# Editing a minibinder against S-adenosylmethionine decarboxylase proenzyme

The target is S-adenosylmethionine decarboxylase proenzyme.

Target sequence: MPIQNFRGNEMKHVLFTLYDCDEYLLDDEQFIRIILGEATKKMGATHLNTVTHKFEPQGVTAVTLLAESHMSIHTWPEKKMAVCDVFTCGISNPKRGAVHLGRKLKARDFTATVMDRSPARIEFQV

Starting binder sequence: MDIIEELRELLRRSGVAKARFEFDPEEFSEDEIEEFLEEVFSLRDDGPELKLRWIDEDLKTVEIELEQ

Co-folded model of the target and the binder:
Amino acid sequence: MPIQNFRGNEMKHVLFTLYDCDEYLLDDEQFIRIILGEATKKMGATHLNTVTHKFEPQGVTAVTLLAESHMSIHTWPEKKMAVCDVFTCGISNPKRGAVHLGRKLKARDFTATVMDRSPARIEFQV
Amino acid sequence: MDIIEELRELLRRSGVAKARFEFDPEEFSEDEIEEFLEEVFSLRDDGPELKLRWIDEDLKTVEIELEQ
Repeated sequence: MPIQNFRGNEMKHVLFTLYDCDEYLLDDEQFIRIILGEATKKMGATHLNTVTHKFEPQGVTAVTLLAESHMSIHTWPEKKMAVCDVFTCGISNPKRGAVHLGRKLKARDFTATVMDRSPARIEFQV
Repeated sequence: MDIIEELRELLRRSGVAKARFEFDPEEFSEDEIEEFLEEVFSLRDDGPELKLRWIDEDLKTVEIELEQ
């Protein structure tokens, strides 16, 4: 049995907040779209679509749909912060995506919770 | 032994791991820094919130805080 079949039930969710980011990068809708694409590749995930919205006077919200689930980011350039989540299943690695986003936004403080949302293992179920 | 295993053992023995790590740019590419950080995240799968703080302007020296 390939080990990959067992990992196909793995579902990890990284919830993270970025502090003291570069406020100009946080307000750059195109840059946000680019780094979400880079994160997708680093996670080994399959990109389906990215939707973004630029707020007045500032701020970006973006959601990337993946075959394996999603990523989202909301920025507050005036606070130099972003609130994000990356959820994937299978062999994709959401931690690589979260780390990449934090590094590219130049976050000086990074807090994260990694949650296991995999289905319960039921050994006696038929 | 490598630093990830040292953090794991410290966390196991004392319930807390705090460390400062300096990435020498001649030894670590950006990609390698990200790989190291991903391994740190893996120490906290389904655990308490982890914290990272970069103490230098070049984001090459990090303080890591983990709790059981």

Every structure and outcome here is computed, and none comes from a binding measurement.

## Trial 1

With the starting binder as the reference, the best design so far, what does L37->F do in its second helix?

It is predicted to destabilize the complex greatly. Leucine rests against target V99 and R103, whereas phenylalanine keeps only V99. The rigid ring probably fits this helical surface poorly.

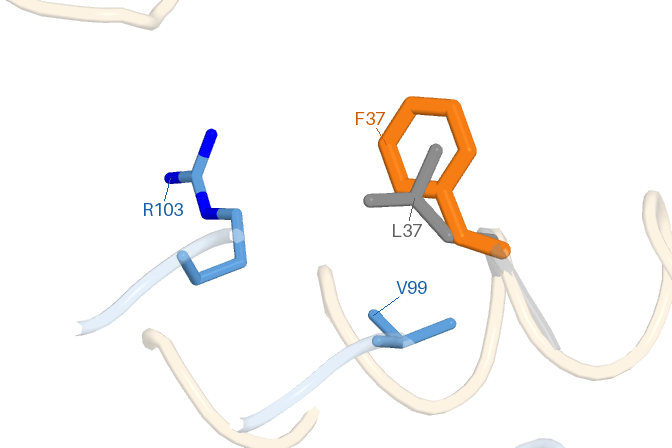
L37->F beside target V99 and R103, with the old side chain gray, the new one orange and target residues blue. In every panel, a dashed line is a polar contact in that particular model; some don't hold up in repeat predictions, and the text doesn't count them.

## Trial 2

How do E49->Q and L52->Y fare in the binder's second strand?

They bring a predicted loss. Glutamine gives up packing against target T111 and A112, while tyrosine retains leucine's backbone hydrogen bond and packing with target F110. Either edit could be responsible.

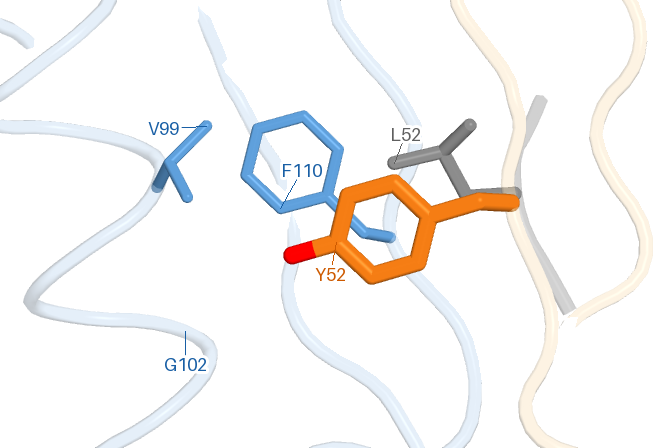
L52->Y with target V99, G102 and F110.

## Trial 3

What follows from R44->I and D45->G in the loop after the binder's second helix?

A large predicted loss follows. Position 44 hardly meets the target either way, but glycine removes salt bridges to target K12 and K95. Binder D46 also loses its backbone bond to target V114. The missing charge is a plausible cause, though it is not isolated.

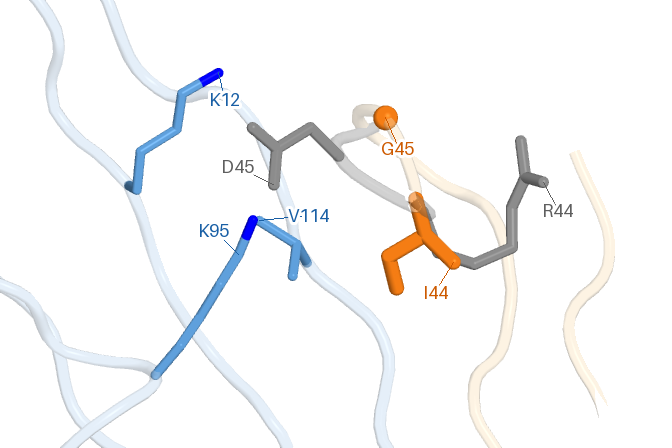
R44->I and D45->G with target K12, K95 and V114.

## Trial 4

What is the effect of F41->M in the binder's second helix?

It is predicted to stabilize the complex and enters the reference. Phenylalanine touches target V14, K95, V99, F110, A112 and V114; methionine keeps just K95 and F110. The contacts do not explain the gain, although a flexible chain may settle more easily between the target's helix and sheet.

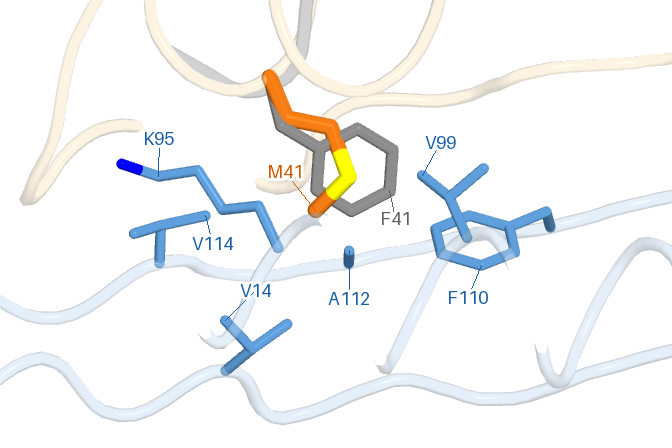
F41->M among target V14, K95, V99, F110, A112 and V114.

## Trial 5

How does the complex respond to E49->M in the binder's strand?

The predicted loss is large, and the edit is dropped. Glutamate hydrogen-bonds to target T111 and packs against T111 and A112, which methionine only grazes. The backbone bond from binder D46 to target V114 also disappears, suggesting a disturbance beyond this side chain.

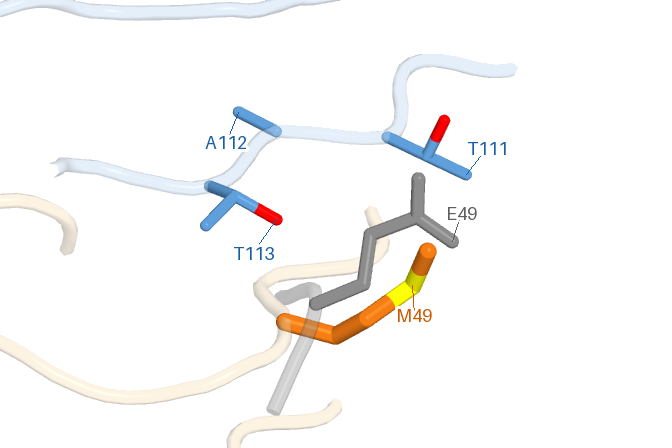
E49->M near target T111, A112 and T113.

## Trial 6

What happens when the loop edit R44->I accompanies the strand edit K51->R?

The pair gives a predicted gain, and both join the reference. Position 44, previously without a lasting contact, now lies against target A112, T113 and V114. R51 forms a salt bridge with target D109 and packs against T111, which lysine scarcely reached. Both nonpolar packing and arginine's reach may contribute.

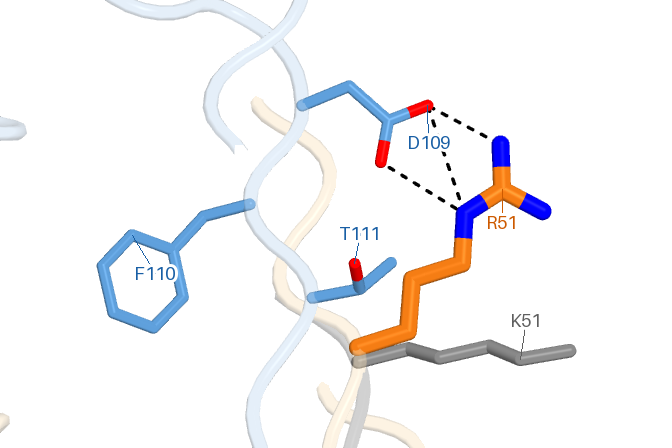
K51->R with target D109, F110 and T111.

## Trial 7

What does W54->Y do in the binder's strand?

The prediction is essentially unchanged, so W54 stays. Both rings pack against target R108 and preserve the backbone pairing with it. Tyrosine trades packing on target R103 for a hydrogen bond, perhaps an even exchange.

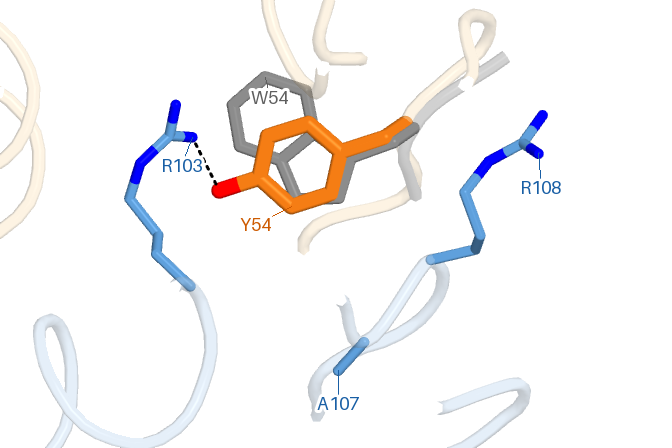
W54->Y beside target R103, A107 and R108.

## Trial 8

And if W54->Y comes with the loop edit D45->G?

Together they are predicted to destabilize the complex greatly. Tyrosine behaves as before, while glycine loses the salt bridge to target K95. Since W54->Y alone is neutral, D45->G is the likely cause, through lost charge or a looser loop.

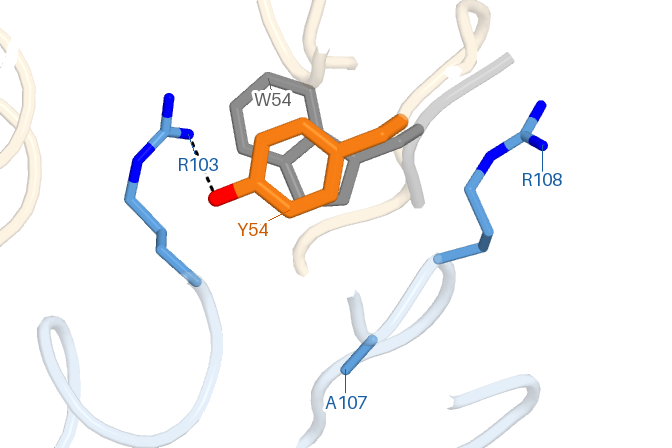
W54->Y, one of the two edits, with target R103, A107 and R108.

## Trial 9

How do E30->D and E34->A affect the binder helix's grip?

The result is a predicted loss. D30 keeps the salt bridge to target R103. Alanine forfeits a salt bridge to target K42, a hydrogen bond to H100 and packing along V99, H100 and R103. That points to E34->A, though neither edit is tested alone.

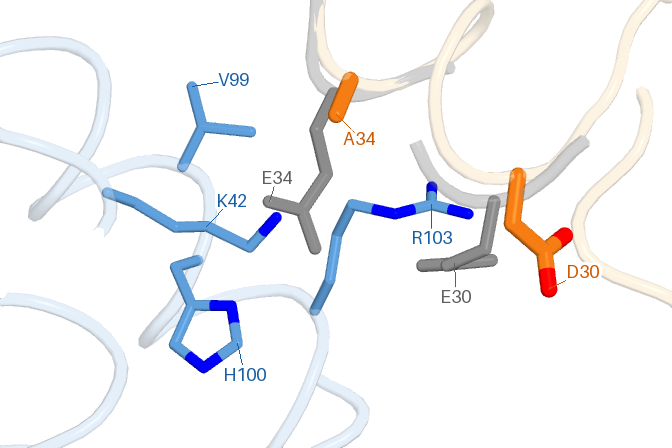
E30->D and E34->A facing target K42, V99, H100 and R103.

## Trial 10

What comes of D45->Q in the loop and R51->Y in the strand?

They are predicted to destabilize the complex substantially. Glutamine turns the salt bridge with target K95 into a hydrogen bond. Tyrosine still packs against target T111 but loses the bridge to D109. Either lost charge pair could matter.

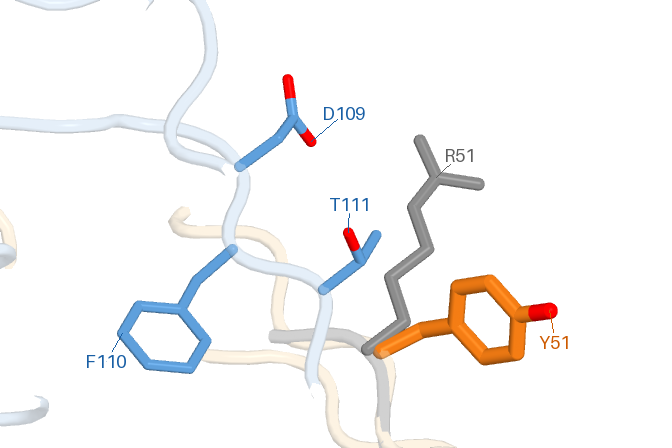
R51->Y near target D109, F110 and T111.

## Trial 11

What results from E38->A in the helix and E49->S in the strand?

A predicted loss results. Alanine still touches target K95 and R96 but loses the hydrogen bond and packing with N93. Serine replaces packing on target T113 with a hydrogen bond. Losing N93 may be the cost, but the two effects cannot be separated.

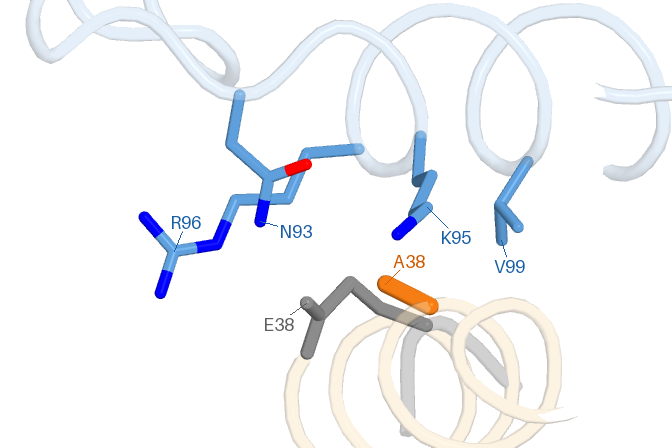
E38->A with target N93, K95, R96 and V99.

## Trial 12

How does E49->I compare with the reference?

No appreciable change is predicted, and E49 remains. Isoleucine packs against target T113 just as glutamate now does, so charge seems dispensable here. Methionine fared much worse in an earlier reference, where glutamate bonded to target T111; shape or context may explain the difference.

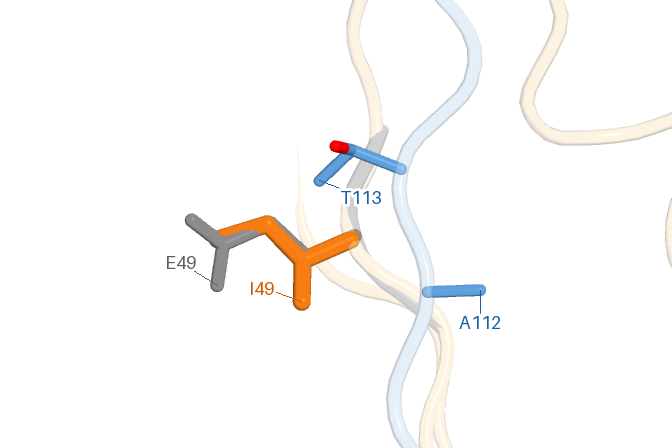
E49->I next to target A112 and T113.

## Trial 13

What do the helix edit E30->V and the strand edit L52->F produce?

They produce a large predicted loss. Valine touches target R103 but cannot keep the salt bridge, while phenylalanine preserves leucine's contacts with target F110. Binder E34 also loses its hold on target H100. Lost charge, a crowding ring or both may be responsible.

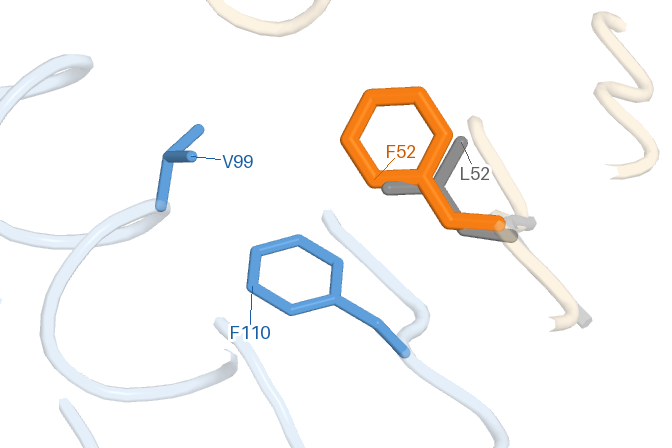
L52->F near target V99 and F110.

## Trial 14

What happens with P48->G in the strand and I55->L in the following loop?

The pair is predicted to stabilize the complex, and the reference takes both. Proline only brushed the target; now binder G47 and G48 both form backbone hydrogen bonds with target V114. Position 55 remains at the fringe of target R108. Removing proline, which lacks a backbone NH, plausibly extends the strand pairing, though that edit is not isolated.

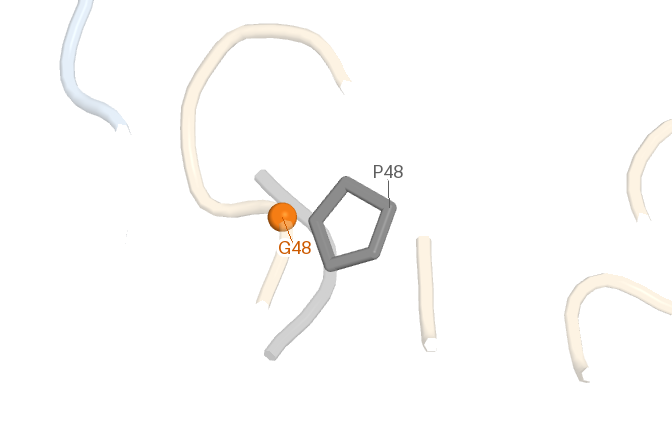
P48->G, with no target residue near enough to be drawn.

## Trial 15

What does the strand edit L52->V do on its own?

It is predicted to destabilize the complex. The backbone bond to target F110 survives, but the packing against it goes. Valine is probably too short.

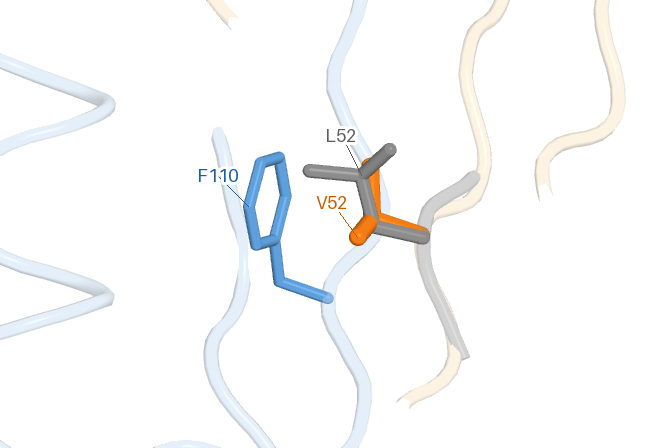
L52->V beside target F110.

## Trial 16

How does the charge reversal R53->E fare in the binder's strand?

Predicted stability stays about level, and R53 is retained. In this reference arginine only skims target R108 and D109, and glutamate skims R108, so there seems little to lose.

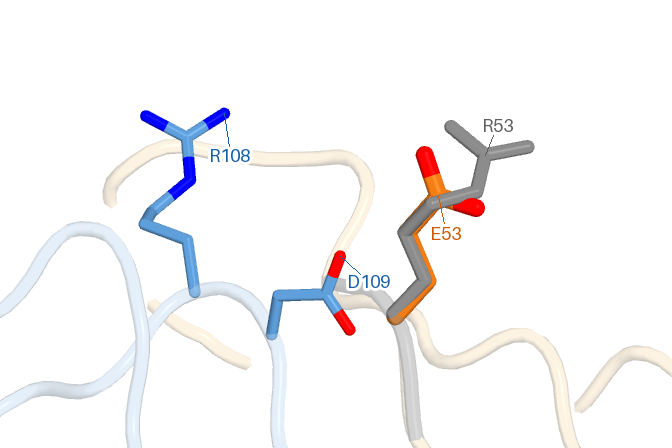
R53->E near target R108 and D109.

## Trial 17

What is the outcome of E38->D in the helix with L50->Y in the strand?

It is a predicted loss. Aspartate keeps the hydrogen bond to target N93 but no longer packs against it. Tyrosine retains leucine's contacts and adds packing on target A112, while binder L37 slips off target R103. The contacts do not single out a cause.

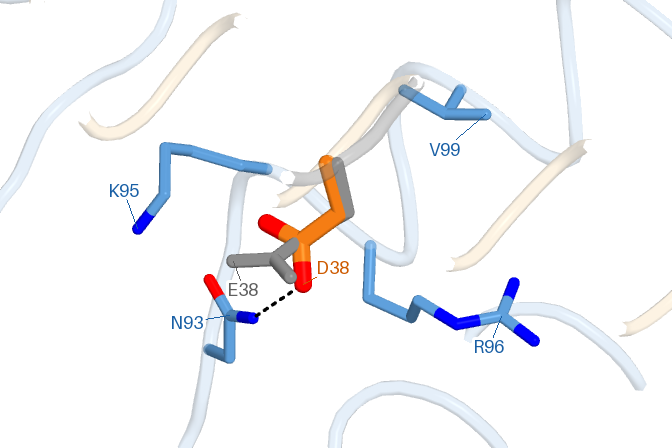
E38->D with target N93, K95, R96 and V99.

## What the target wants

The best design is the reference from trial 14, carrying F41->M, R44->I, P48->G, K51->R and I55->L. Its modelled interface is confident, and the predicted gain over the start is large.

Final binder sequence: MDIIEELRELLRRSGVAKARFEFDPEEFSEDEIEEFLEEVMSLIDDGGELRLRWLDEDLKTVEIELEQ

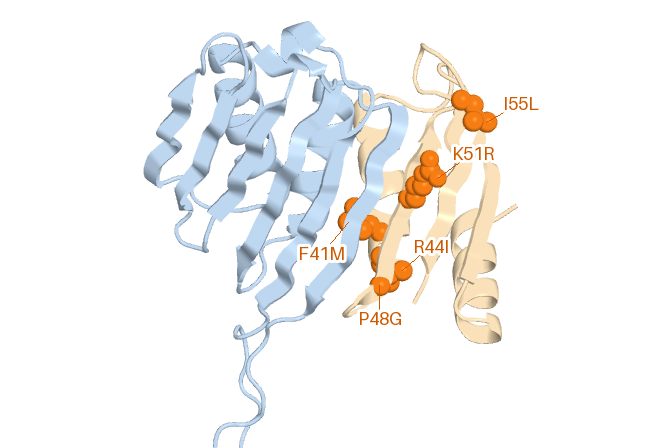
The final complex, with the target pale blue, the binder pale orange and the changed side chains as orange spheres.

The predictions favor a binder strand that pairs its backbone with target R108, F110, A112 and V114, with glycine rather than proline at binder position 48. They favor leucine at 50 and 52 against target F110, arginine at 51 toward target D109, and tryptophan or tyrosine at 54. Position 53 tolerates charge reversal, and 49 accepts isoleucine.

On the binder helix, they favor acidic residues at 30, 34 and 38 facing target R103, K42 and N93 respectively, with leucine at 37 and methionine at 41. In the loop, I44 covers target V114. Binder D45 appears worth keeping, since every trial replacing it brings a large predicted loss, although its salt bridges are absent from the final model.

The predictions argue against phenylalanine at 37, methionine at 49 and valine at 52. Aromatic rings at 50 or 52 and shorter side chains at 34 or 38 also look unfavorable, but that evidence comes only from paired edits.